Mutating a nanobody against chemotaxis protein CheW

The starting design is a nanobody that sits against strands and neighbouring loops of CheW, a chemotaxis protein from Bacteroidota. All structures and binding outcomes here come from computation, and none has been measured.

Target sequence: MENQKTVEINSYLIFKIGEEEFAAHASKVQRILELQPITTIPKAQKYMKGVINLMGKVLPVIDARSKMGLPEKEPDNNTCIIVLEIKKGLRVVETGIIVDSVQSVIEIQKQEIQDPPALGVEVNTDFIHGLVKQDDKFIMILDVDNVFSTEEVVKLKEVSEDEPIEEVEKVHED

Starting design: QVQLVESGGGLVQVGGSLRLSCVVSGSISSVFEIGWYRQAPGKRREMVADIVVNGNINYAGSVKGRFTISRDNAKKTSYLQMNNVKPEDTGVYYCRLMLSGAYWGQGTQVTVSS

This is the structural model for those sequences.
Amino acid sequence: MENQKTVEINSYLIFKIGEEEFAAHASKVQRILELQPITTIPKAQKYMKGVINLMGKVLPVIDARSKMGLPEKEPDNNTCIIVLEIKKGLRVVETGIIVDSVQSVIEIQKQEIQDPPALGVEVNTDFIHGLVKQDDKFIMILDVDNVFSTEEVVKLKEVSEDEPIEEVEKVHED
Amino acid sequence: QVQLVESGGGLVQVGGSLRLSCVVSGSISSVFEIGWYRQAPGKRREMVADIVVNGNINYAGSVKGRFTISRDNAKKTSYLQMNNVKPEDTGVYYCRLMLSGAYWGQGTQVTVSS
């Protein structure tokens, strides 16, 4: 139907959470936002910071440090939100991920990508597409669609109000 | 240190054209999310156009069809081609690079005269 943008098929956004560098394929990154006030949601999971208004759309926002079990960090000038598109089965949802910094967009060729490691860290490896060495550092390439479980994606979609909610809908849109 | 410098502003007659440029310098490998914003006197700064990370291009409704944003990654430069300008296009135009935080240029004045 509509043509896709010409995004380089090997372009990746590089960002940091804690001391580690991660990469996400540019096609999964909708945009990068400055950190802005977040409206909290009562009874949300600890890593769910809340929601923001993105161009009239409710965008759930996740704290990547909390999701990974890292200590919270006060935001600084480098802190930003990466908006990702996640596809899990038939569900498509957008979510914002608070990260410590965004470094660059680089080109990574398929032959540079090593298989996921046999995992010296405590790893659920389903979210790792691969690893690439750039000079003296390693970058962990995410499989963005597997960063969240099916259950988590359902909750993200419910927060964005894209799906009928079993919760009582007291608030009428009109 | 990342710096953005806009140029190409000035006086333009209604219906005319201008081309703005934004050159990004400093320790940065490429420019992938870059946009143009403007601020008219007494108004808030508003988005005019941007190219986001996945390559999508967005325009404010007030400029769609008249303005075209582009970028040249090799030159680390973004362009805003302004055609068929209107008095309401008057303002200071800023480019914005989004990485870890937003980087803004100093702005370039565009004044549309009748």

Residues are numbered sequentially along each chain, not by an antibody scheme. All three binding loops (CDRs) take part. In CDR1, S30 and E33 hydrogen-bond to the backbone of target V105 and I32, respectively. In CDR2, D50 forms a salt bridge with target R31, while V52, V53 and N54 lie along the target stretch from A26 to I32. In CDR3, M98 rests on target I32, L33 and E34, and S100 hydrogen-bonds to the backbone of target N78 and V102. Each mutant is compared with the parent sequence, meaning the best design so far.

1. What does G101->I do in CDR3? Result: predicted affinity rises, and the mutant becomes the parent sequence. Glycine only grazes target N77, and isoleucine brushes both N77 and E34. Elsewhere, binder N54 gains packing and a hydrogen bond with target V29. The light contacts of the isoleucine itself do not readily explain the gain.

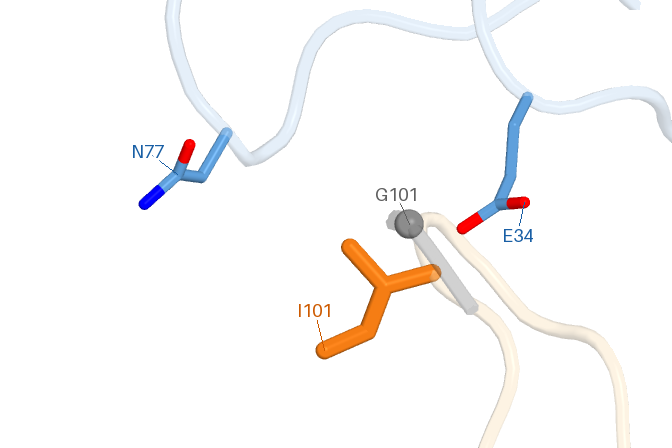
G101->I, with the old residue in gray, the new side chain in orange and target E34 and N77 in blue. The close-ups each come from a single predicted structure, whose polar contacts are dashed; a bond that most other predictions lack is treated as absent in the text.

2. How does S30->F fare in CDR1? Result: it scores below the parent sequence and is dropped. Phenylalanine lies against target V105 but has no hydroxyl to keep serine's hydrogen bond to that backbone. In this pose, the bond appears to be worth more than the packing.

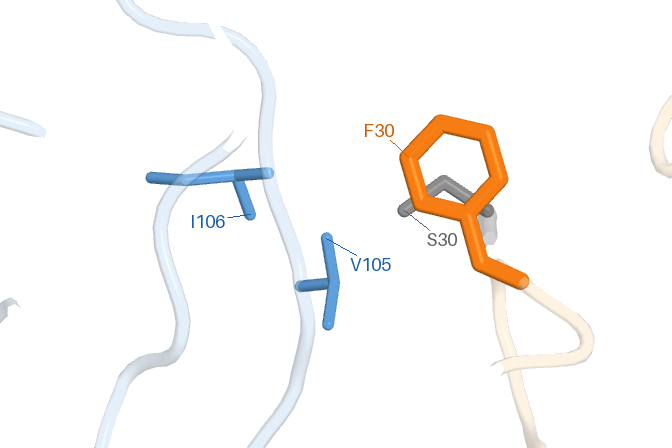
S30->F, with target V105 and I106.

3. What follows from N54->T in CDR2? Result: predicted affinity falls sharply, so N54 stays. Asparagine touches target S27 and V29 and hydrogen-bonds to the V29 backbone, whereas the mutant cannot be placed reliably on the target. The shorter, branched threonine may not suit this arrangement of the loop.

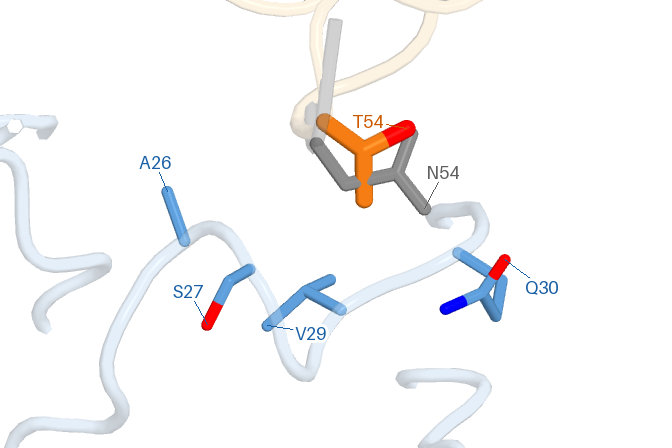
N54->T, with target A26, S27, V29 and Q30.

4. What happens when V53->W enlarges a CDR2 side chain? Result: the mutant scores below the parent sequence and is set aside. Valine nestles against target A26, V29 and I32. Tryptophan leaves I32 and reaches target L13, R31 and V105, but the pose shifts, and binder S30 and N54 each lose a hydrogen bond to the target backbone. The added bulk seems to cost more than it brings.

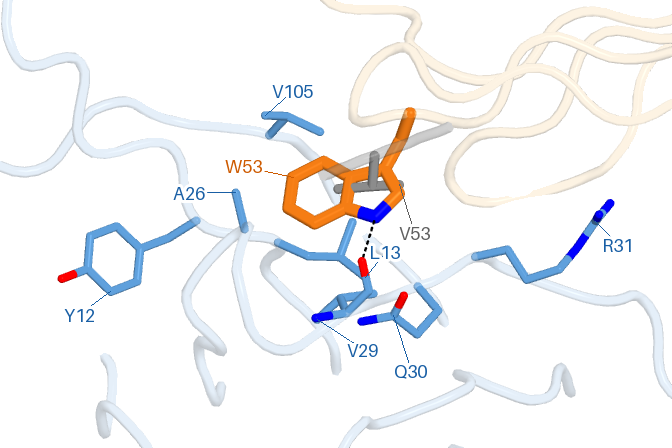
V53->W, with target residues including L13, A26, V29, R31 and V105.

5. What is the effect of E33->F in CDR1? Result: predicted affinity falls steeply, and the parent sequence stands. Glutamate lies along target R31 and hydrogen-bonds to the backbone of target I32. With phenylalanine no dependable pose emerges, perhaps because a large nonpolar ring cannot supply that bond.

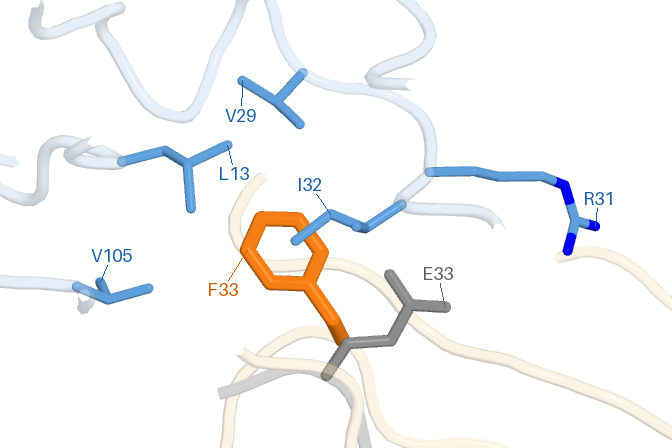
E33->F, with target L13, V29, R31, I32 and V105.

6. How does CDR3 respond to S100->D? Result: the mutant scores far below the parent sequence and is discarded. Serine hydrogen-bonds to the backbone of target N78 and V102, while the aspartate mutant's placement is uncertain. Aspartate is charged and lacks a hydroxyl donor, which probably makes it a poor partner for this backbone.

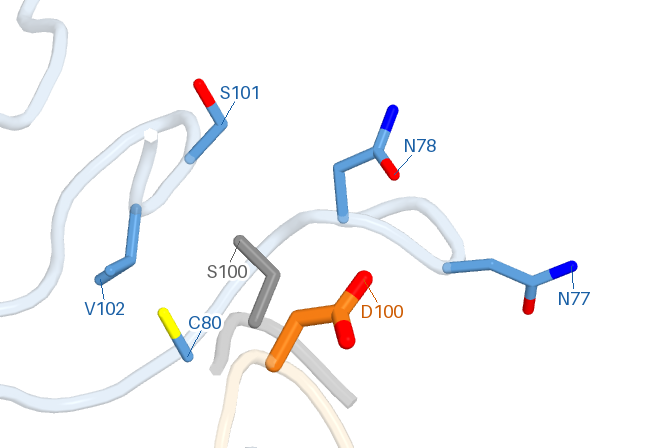
S100->D, with target N77, N78, C80, S101 and V102.

7. What about S30->D in CDR1 together with S100->R in CDR3? Result: there is a large fall in predicted affinity, and neither is kept. Two small serines that bond to the target backbone give way to charged residues, and no convincing pose remains. Either mutation, or both, could be responsible.

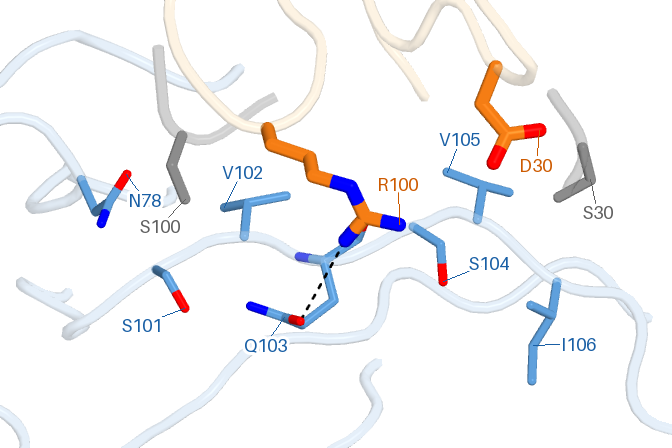
S30->D and S100->R, with target residues including N78, V102 and V105.

8. Where does V52->Y in CDR2 leave the design? Result: predicted affinity is about level, and the parent sequence is retained. Like valine, tyrosine rests on target Q30 and R31, and it adds a hydrogen bond to R31. However, binder D50 loses its salt bridge to that arginine, and binder N54 loses a bond to target V29. The gains and losses may cancel.

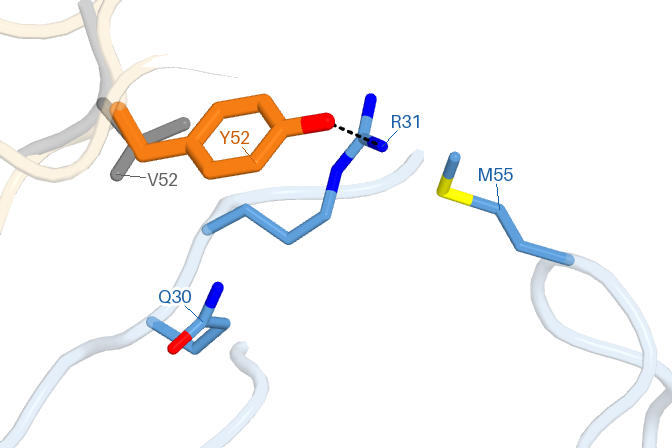
V52->Y, with target Q30, R31 and M55.

9. What about E33->Q in CDR1 together with N56->R in CDR2? Result: the mutant scores above the parent sequence and replaces it. Glutamine keeps the hydrogen bond to the backbone of target I32 and now packs against that residue as well as R31. Where asparagine hardly reaches target Q30, the longer arginine packs and hydrogen-bonds there and forms a salt bridge with target E85. The pose shifts: binder F32 takes over target A26 and V29 from binder V53, binder N58 meets target R31, and binder S30 loses its hydrogen bond. This mutant alone cannot divide the credit between its mutations.

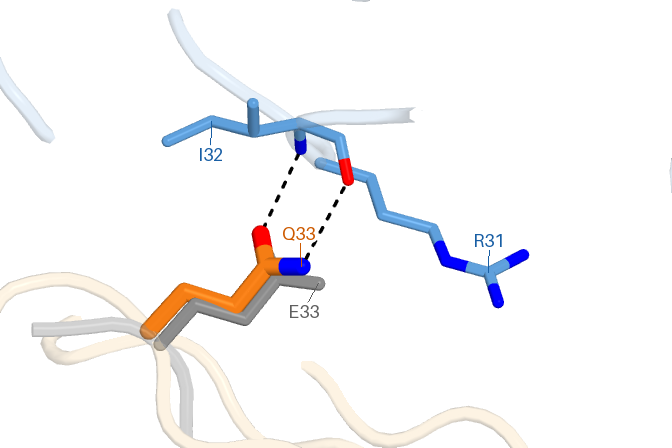
E33->Q, with target R31 and I32.

10. What does removing a CDR2 side chain with N54->G do? Result: predicted affinity falls, and glycine is not adopted. In the current parent sequence, N54 hydrogen-bonds to the backbone of target A26 and V29. Glycine makes no lasting contact and the pose moves, suggesting that a side chain here helps seat the loop.

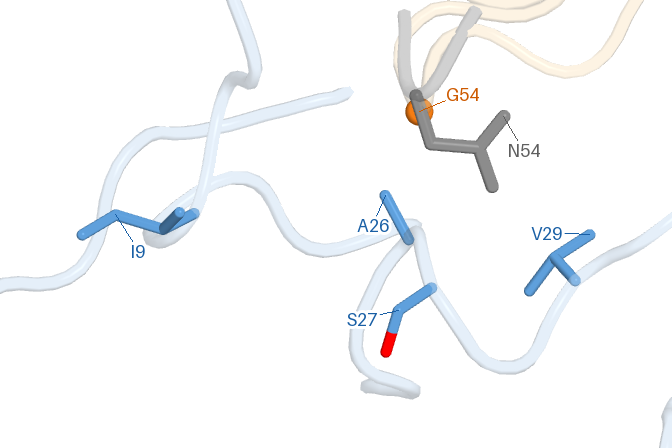
N54->G, with target I9, A26, S27 and V29.

11. How does N54->T fare in this parent sequence? Result: predicted affinity rises, and the mutation is carried forward. Threonine trades asparagine's hydrogen bonds for packing against target A26. The same mutation scores far below its parent in mutant 3, so the shifted pose that comes with Q33 and R56 has plausibly changed what this position needs.

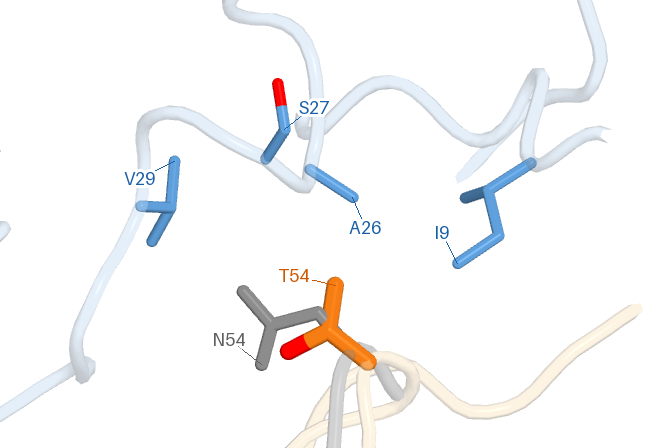
N54->T, with target I9, A26, S27 and V29.

12. What happens when Q33->E restores the original CDR1 residue? Result: the mutant scores far below the parent sequence, so Q33 stays. Glutamine touches target I32 and bonds to its backbone, while glutamate yields no trustworthy pose. The two are similar in shape, but only glutamine is neutral and has a side-chain hydrogen-bond donor. Since glutamate is accommodated in the starting design, this preference seems to depend on the other mutations now present.

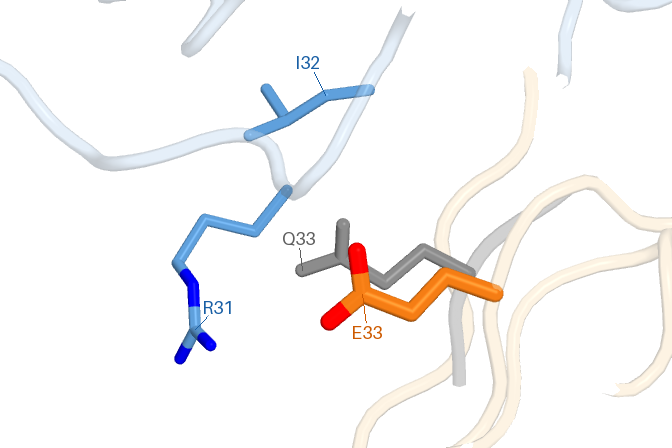
Q33->E, with target R31 and I32.

13. What comes of N58->D in CDR2? Result: predicted affinity falls a long way, and N58 is retained. Asparagine leans on target R31. Aspartate keeps that contact, adds a salt bridge to it and touches target M55. These contacts look favorable and do not explain the loss.

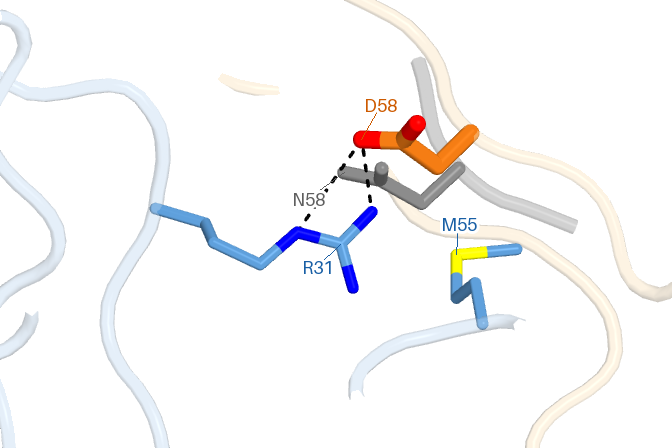
N58->D, with target R31 and M55.

14. How do Q33->D in CDR1 and S100->L in CDR3 perform together? Result: the pair scores far below the parent sequence and is dropped. The parent's residues bond to the target backbone, Q33 at I32 and S100 at N78 and V102, but the mutant has no well-defined pose. A short acid and a nonpolar leucine probably suit these roles poorly, though their effects cannot be separated.

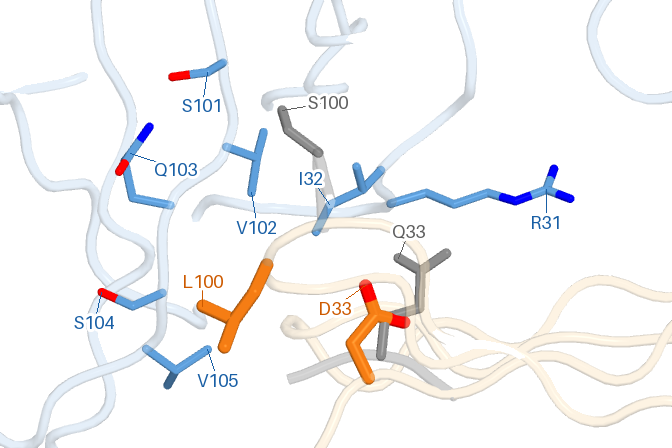
Q33->D and S100->L laid onto the earlier design's pose, with target residues including R31, I32, S101 and V102.

15. What does the neutral, polar swap Q33->T do in CDR1? Result: predicted affinity falls heavily, leaving the parent sequence unchanged. The mutant cannot be positioned with confidence. Threonine may be too short to reach the backbone of target I32 as glutamine does, so neutrality alone appears insufficient.

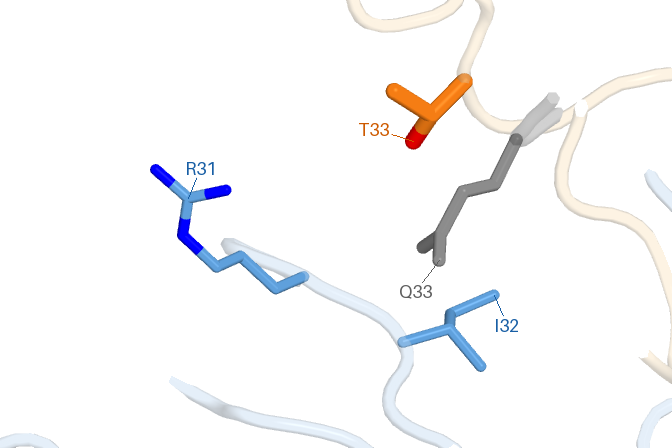
Q33->T, with target R31 and I32.

The best design overall is mutant 11, which carries E33->Q, N54->T, N56->R and G101->I. Its predicted affinity is far above that of the starting design, and its interface is modelled with confidence.

Final design: QVQLVESGGGLVQVGGSLRLSCVVSGSISSVFQIGWYRQAPGKRREMVADIVVTGRINYAGSVKGRFTISRDNAKKTSYLQMNNVKPEDTGVYYCRLMLSIAYWGQGTQVTVSS

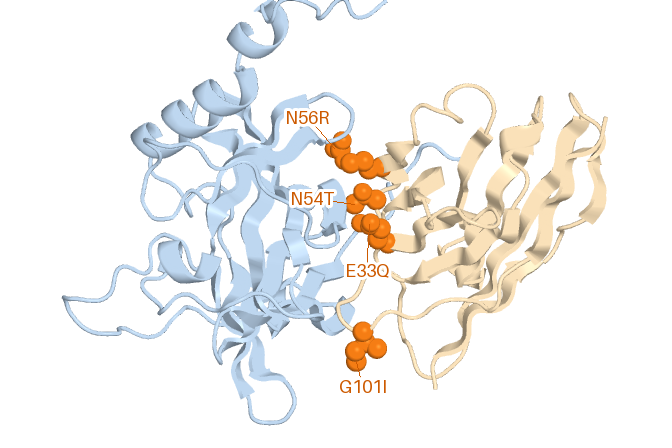
The whole final complex, with the target in pale blue, the binder in pale orange and the side chains that differ from the start as orange spheres.

Against this face of CheW, the predictions favor a binder that hydrogen-bonds to exposed backbone: a long, neutral glutamine at binder position 33 for target I32, and a small serine at 100 for target N78 and V102. Nonpolar packing comes from binder F32, against target L13, A26, V29, I32 and V105, and from binder M98, against I32. Binder D50 and R96 form salt bridges with target R31 and E34, respectively, and binder R56 bonds to target Q30, although the separate worth of these packing and charged residues is untested.

In this setting the predictions also favor a compact threonine at binder position 54, asparagine over aspartate at 58, and isoleucine over glycine at 101. They disfavor acidic or shorter residues in place of Q33, aspartate at 100 and glycine at 54, as well as aromatic residues at 30, 33 and 53 in the earlier pose. Extra contacts do not guarantee higher predicted affinity, and a position's preference can reverse once the pose shifts.